# An antibody Fv against a bacterial DNA ligase domain

The target is a bacterial NAD-dependent DNA ligase adenylation domain-containing protein: MTLDSFFVETVDQDLKERIKRLRSIMLINSCIYYEMNENVITDHAWQAFADELADIQNKHPDHVKINWFDQYFEGWDGTSGYNLPLRDPWVYGKAEQILRYHKKEMQNAV

The starting Fv, with each chain numbered sequentially: VH: EVQLVQSGAEVKKPGASVKVSCKASGYTFTDRYAYWVRQAPGQGLEWIGEIVIKSGETNFNEKFKSRATLTVDTSTSTAYLELSSLRSEDTAVYYCARGLGFAYWGQGTLVTVSS VL: DIQMTQSPSSLSASVGDRVTITCKASQNIISLVAWFQQKPGKAPKGLIYSASTLQSGVPSRFSGSGSGTDFTLTISSLQPEDFATYYCQQLYDVPFTFGQGTKVEIK

All structures and binding outcomes here were computed, not measured.

## The light-chain loops at T42, F49 and E52

The first mutant, light-chain Y92F, changed a tyrosine that lay against the target's T42 and A45 and hydrogen-bonded to both through backbone atoms. Predicted binding was sharply reduced. No reliable complex emerged, and the contacts don't explain why losing a hydroxyl cost so much.

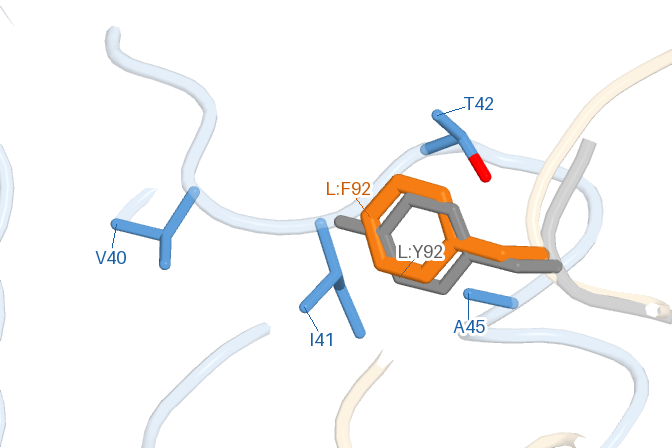
Light-chain Y92F beside target V40, I41, T42 and A45, with the old side chain gray, the new one orange and target residues blue. Throughout, dashed lines are the polar contacts of just the one model drawn; the text follows the consensus of the predictions, so the two can differ.

Light-chain I30T altered a residue resting on the target's F49. It was predicted to be neutral, and the start remained the incumbent. Threonine only grazed F49, suggesting that this hydrophobic contact contributed little.

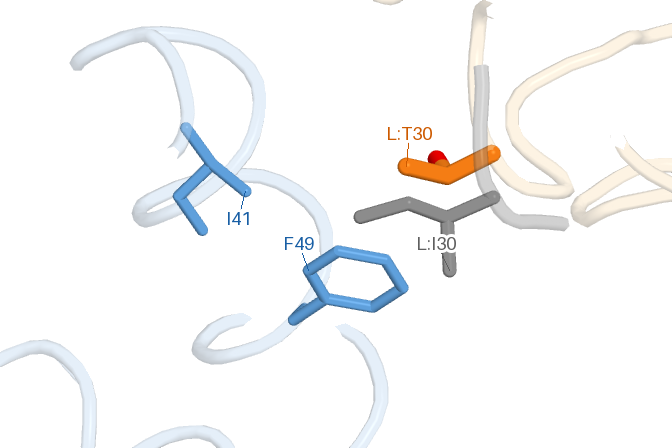
Light-chain I30T near target I41 and F49.

Next came heavy-chain F29R+T30N+R32N with light-chain Y92D. On the target, F29 had touched A54 and N58, T30 met D51 and D55, R32 met Q47 and formed a salt bridge with D51, and Y92 held T42 and A45. The modelled interaction got far weaker, with no dependable placement. Losing either the salt bridge or the tyrosine could have been responsible.

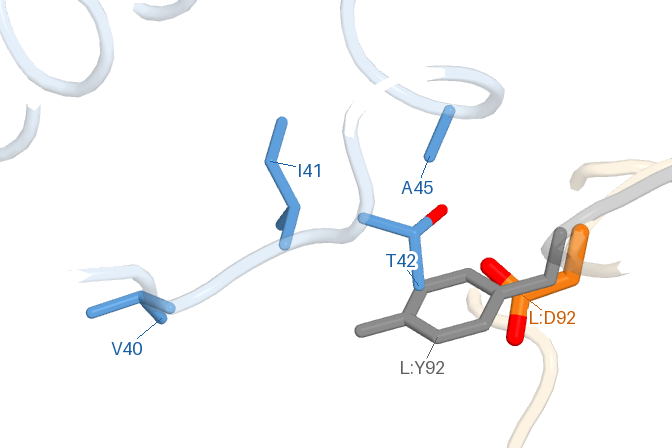
Light-chain Y92D beside target V40, I41, T42 and A45.

Light-chain T53N replaced a hydrogen-bond partner of the target's E52. Predicted binding was improved, making this the incumbent. Asparagine kept the bond, while heavy-chain T30 lost touch with the target's D55, so the contacts leave the gain unexplained.

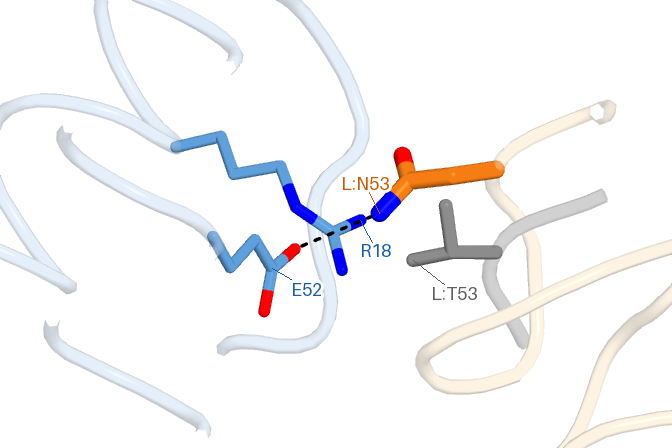
Light-chain T53N with target R18 and E52.

In light-chain I30E+L91G, the isoleucine had leaned on the target's F49 and the leucine had brushed A48. The modelled interaction got stronger, and both mutations were carried forward. Glutamate still lay against F49, and glycine skimmed H44 and A48. Less bulk at 91 may have let the loop settle, although neither mutation was tested alone.

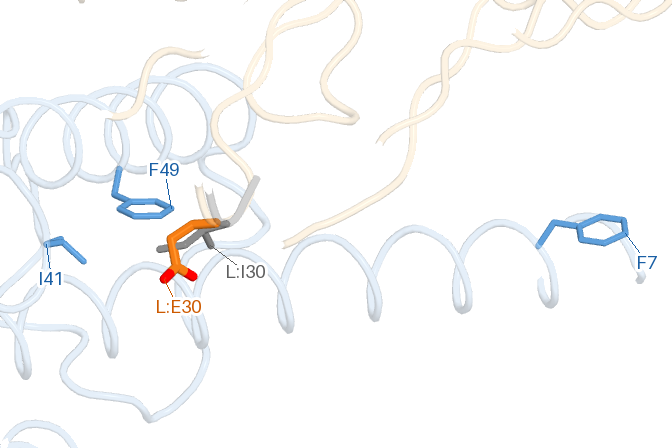
Light-chain I30E near target F7, I41 and F49.

## CDR-H3 and its neighbours along the H44–D55 helix

Heavy-chain Y33L+L100G was combined with light-chain S50T+G91S. Y33 had contacted the target's Q47, L100 covered D51 and D55, S50 hydrogen-bonded to E52, and G91 sat lightly by H44 and A48. The set was predicted to be strongly deleterious, and its binding position was uncertain. Shrinking both heavy-chain residues may have removed support along the helix.

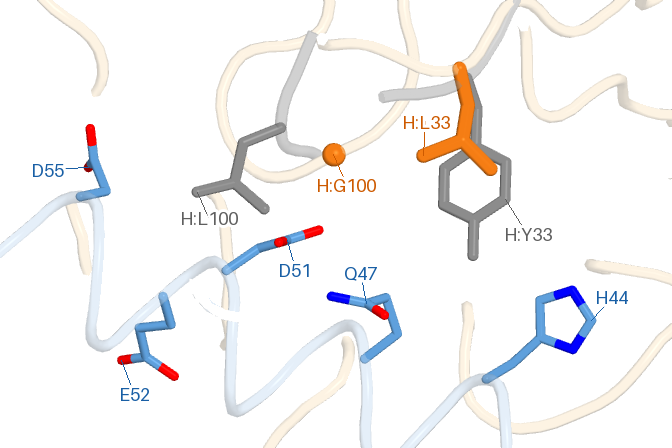
Heavy-chain L100G+Y33L, overlaid on the earlier design's pose, with target H44, Q47, D51, E52 and D55.

Another mutant joined heavy-chain E50T+L100Y to light-chain S50D+V94S. E50 had hydrogen-bonded to the target's H44, which V94 also touched; L100 lay over D51 and D55, and S50 bonded to E52. Predicted binding was greatly reduced. With no trustworthy complex to inspect, stripping partners from H44 and crowding position 100 were both plausible causes.

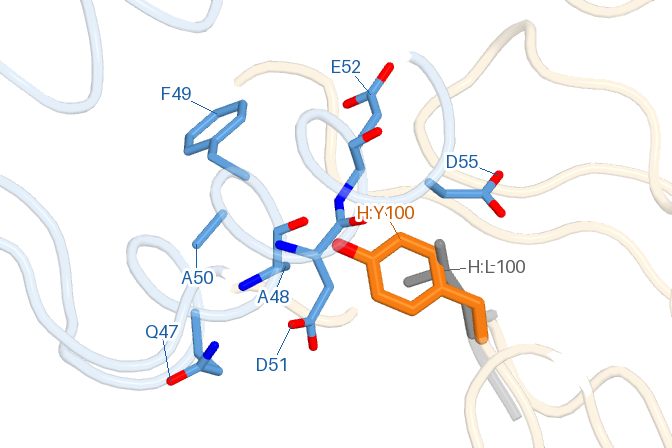
Heavy-chain L100Y, overlaid on the earlier design's pose, with target residues Q47 through D55.

Heavy-chain F29S+L100P came with light-chain E30Y+S31F. F29 had met the target's A54 and N58, L100 met D51 and D55, and E30 and, faintly, S31 met F49. The modelled interaction got weaker. Yet Y30 reached L3, D4, F7 and I41, hydrogen-bonding to D4, while F31 nestled among F7, L22, I25 and F49. S29 kept only a trace of N58 contact, and P100 lost D51. Those heavy-chain losses may have outweighed the new aromatic packing.

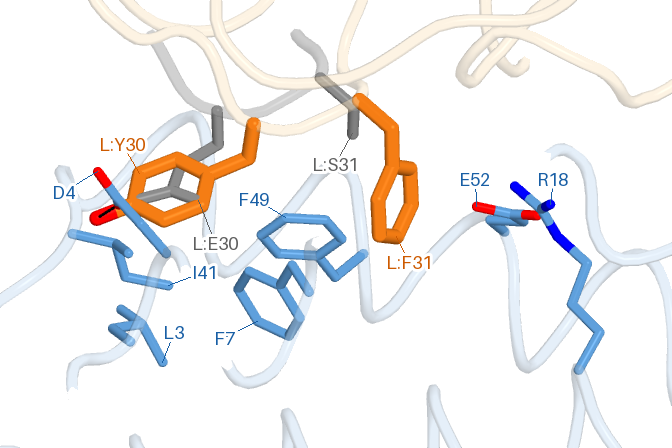
Light-chain E30Y+S31F among target L3, D4, F7, I41 and F49.

## CDR-L3 and the loops around it

Heavy-chain V52G was paired with light-chain S31Y+G91V+F96W. V52 had no lasting target contact, S31 grazed F49, G91 grazed H44 and A48, and F96 rested against H44. Predicted binding was reduced by a wide margin. Y31 gained a hydrogen bond to E52 and W96 stayed on H44, but the Fv shifted. Heavy-chain E50 lost its bond to H44, and light-chain Y92 lost I41 contact and its backbone bond to A45. Added bulk in CDR-L3 may have displaced the loop.

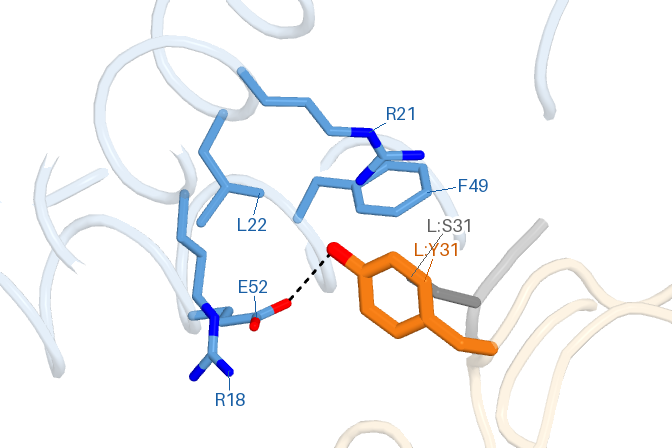
Light-chain S31Y near target R18, R21, L22, F49 and E52.

Light-chain Y92M revisited the tyrosine, which in the incumbent touched the target's I41, T42 and A45 and made backbone hydrogen bonds to the latter two. The mutation was predicted to be deleterious. Only the bond to T42 survived, so a flexible hydrophobic chain apparently could not seat the loop as tyrosine did.

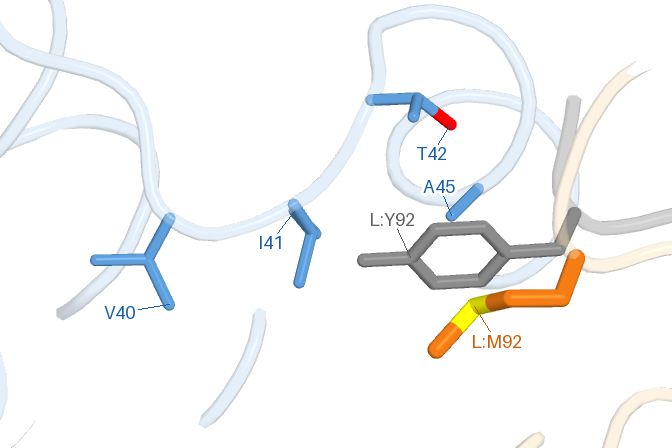
Light-chain Y92M beside target V40, I41, T42 and A45.

Light-chain Y92Q put a polar amide into that same site. Here too, predicted binding was reduced. Glutamine retained just the T42 backbone bond, and light-chain L32 lost contact with the target's A48. Together with the phenylalanine result, this suggested that neither polarity nor a ring sufficed alone.

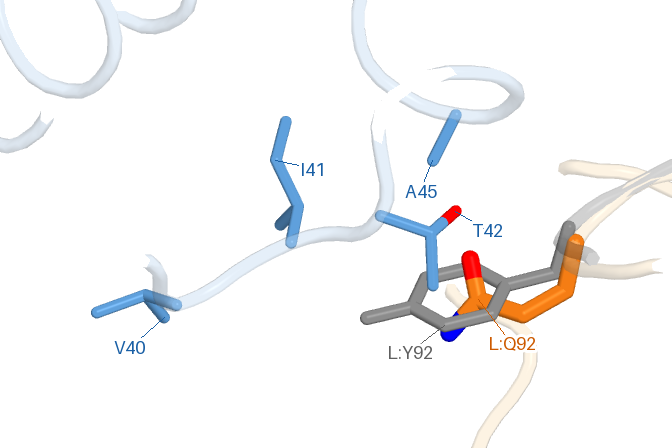
Light-chain Y92Q beside target V40, I41, T42 and A45.

Heavy-chain L100I with light-chain N53I changed the leucine over the target's D51 and D55 and the asparagine bonded to E52. The modelled interaction got weaker. I100 preserved the leucine's contacts, while I53 lay against R18 and E52 without hydrogen-bonding. Leaving that carboxylate short of a partner may have been the cost.

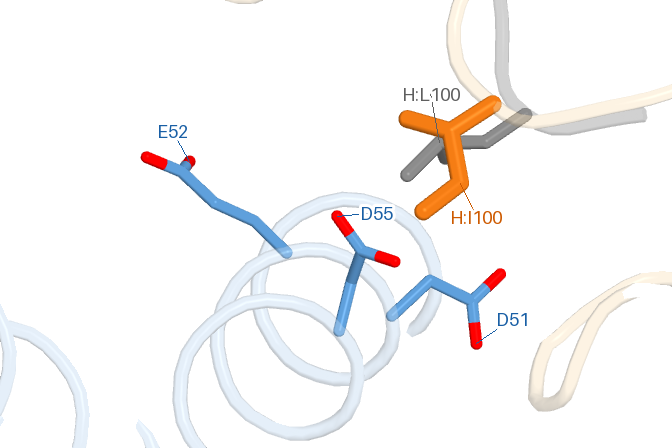
Heavy-chain L100I with target D51, E52 and D55.

Light-chain G91V, now alone, replaced the glycine that skimmed the target's H44 and A48. It was predicted to be highly deleterious. Valine made only faint contact with H44, which hardly explains such a drop. The loop may favor glycine's flexibility and tolerate a β-branched residue poorly, consistent with the earlier mutant containing V91.

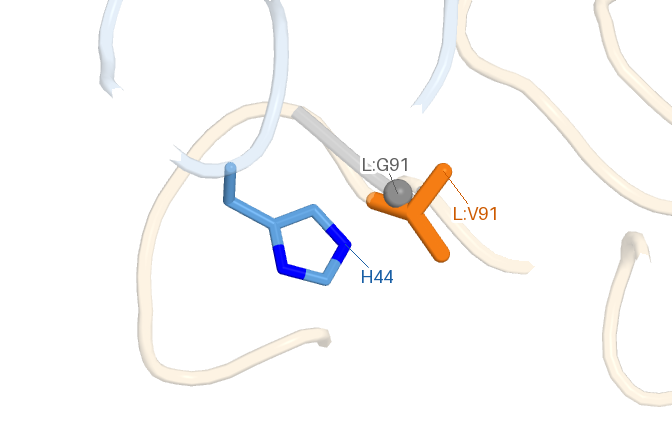
Light-chain G91V near target H44.

## The charged residues around D51 and R18

Heavy-chain R32F+L100F was combined with light-chain L32K+Y92L. R32 had touched the target's Q47, salt-bridged D51 and bonded to the D77 backbone. L100 covered D51 and D55, L32 met A45, A48 and F49, and Y92 held I41, T42 and A45. The modelled interaction got much weaker, yielding no credible arrangement. Likely liabilities included the lost salt bridge, the lost tyrosine and a charge on a hydrophobic patch.

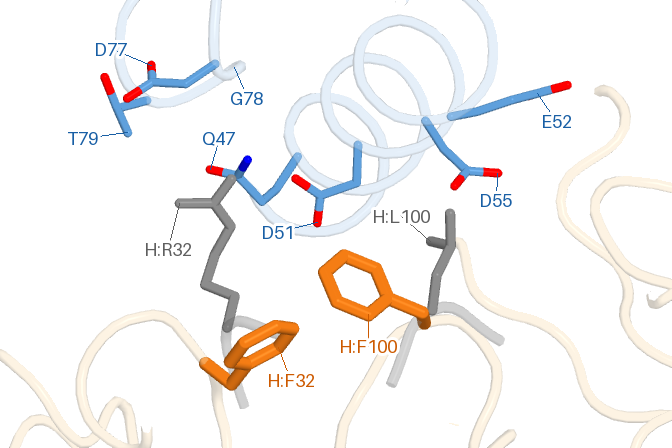
Heavy-chain L100F+R32F, overlaid on the earlier design's pose, with target Q47, D51, D55 and D77.

Heavy-chain F29S+L100I was then tried with light-chain S50D+N53I. F29 had touched the target's A54 and N58, L100 lay over D51 and D55, and S50 and N53 both hydrogen-bonded to E52. Predicted binding was improved, and all four mutations entered the incumbent. D50 formed salt bridges with R18 and R21 despite sitting near the like-charged E52. I53 leaned on R18, I100 kept the leucine's contacts, and S29 had no steady partner. Light-chain E30 left F49 for T2 and the L3 backbone, while light-chain N28 bonded to the M1 backbone.

Because L100I+N53I alone had been unfavorable, the difference lay with S50D, F29S or both. The salt bridges make S50D the likelier contributor, though it had not rescued the earlier mutant that also altered H44's partners.

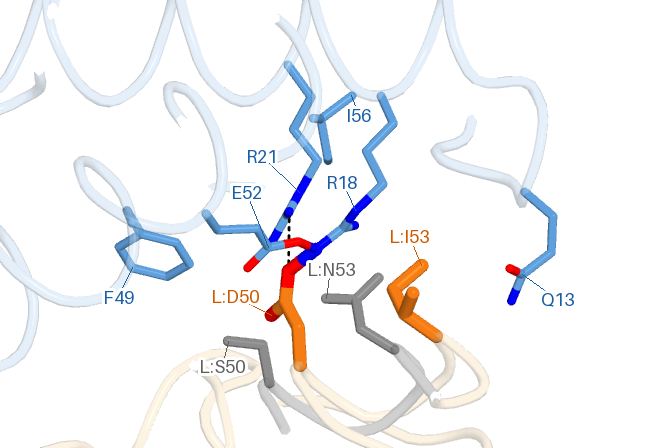
Light-chain S50D+N53I with target Q13, R18, R21 and E52.

Heavy-chain R32Y exchanged the arginine that touched the target's Q47 and salt-bridged D51. The change was predicted to be deleterious. Tyrosine kept Q47 but lost D51, and a new hydrogen bond from light-chain Y49 to the target's R18 did not compensate. The positive charge probably mattered, in line with the earlier mutants lacking it.

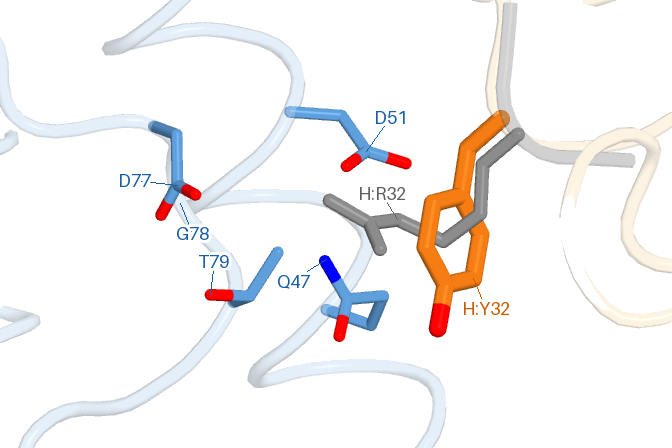
Heavy-chain R32Y with target Q47, D51 and D77.

Heavy-chain Y33L with light-chain D50N changed the ring against the target's Q47 and the aspartate paired with R18 and R21. Predicted binding was drastically reduced, and the Fv could not be placed reliably. Neutral asparagine cannot form salt bridges, but Y33L had also appeared in an earlier strongly deleterious mutant, so either could be responsible.

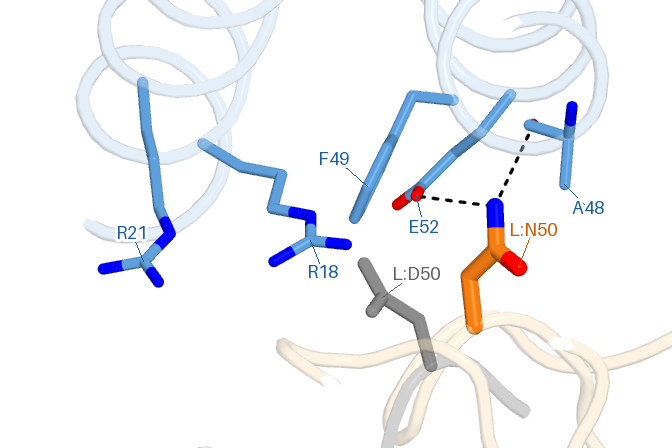
Light-chain D50N near target R18, R21 and E52.

## The whole interface

The best design carried heavy-chain F29S+L100I and light-chain I30E+S50D+T53I+L91G, relative to the start. Its modelled interaction was far stronger, and its interface was predicted with confidence.

Final sequence: VH: EVQLVQSGAEVKKPGASVKVSCKASGYTSTDRYAYWVRQAPGQGLEWIGEIVIKSGETNFNEKFKSRATLTVDTSTSTAYLELSSLRSEDTAVYYCARGIGFAYWGQGTLVTVSS VL: DIQMTQSPSSLSASVGDRVTITCKASQNIESLVAWFQQKPGKAPKGLIYDASILQSGVPSRFSGSGSGTDFTLTISSLQPEDFATYYCQQGYDVPFTFGQGTKVEIK

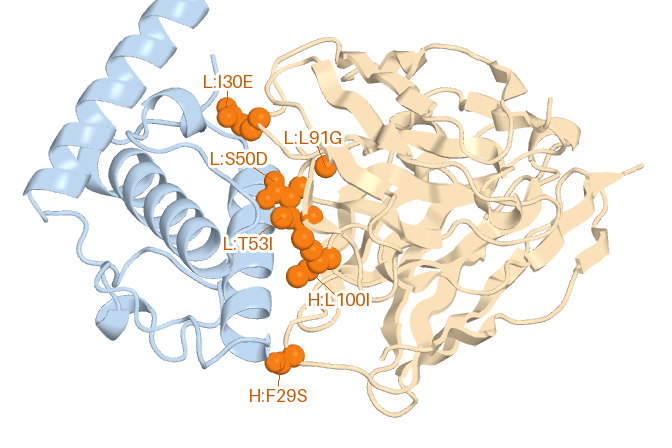
The final complex, with the target pale blue, the binder pale orange and side chains that differ from the start as orange spheres.

The predictions favor tyrosine at light-chain 92 against the target's I41, T42 and A45, glycine beside it at 91, and arginine at heavy-chain 32 facing D51. Single mutations support each choice. Combined mutants point, less firmly, to aspartate at light-chain 50 for R18 and R21, leucine or isoleucine at heavy-chain 100 over D51 and D55, and tyrosine at heavy-chain 33 against Q47.

They also favor keeping light-chain L32 on the hydrophobic A45, A48 and F49 patch. The target's H44 appears to suit hydrogen-bond partners at heavy-chain E50 and N59, with nonpolar light-chain V94 and F96 alongside. Light-chain 30 accepted polar residues, and heavy-chain F29 seemed dispensable.

The changes to avoid, by these predictions, are replacing light-chain Y92 even with phenylalanine, putting valine at light-chain 91, and giving up the salt bridge to D51. Extra aromatic contacts in CDR-L1 did not pay off when accompanied by losses elsewhere along the target's helix.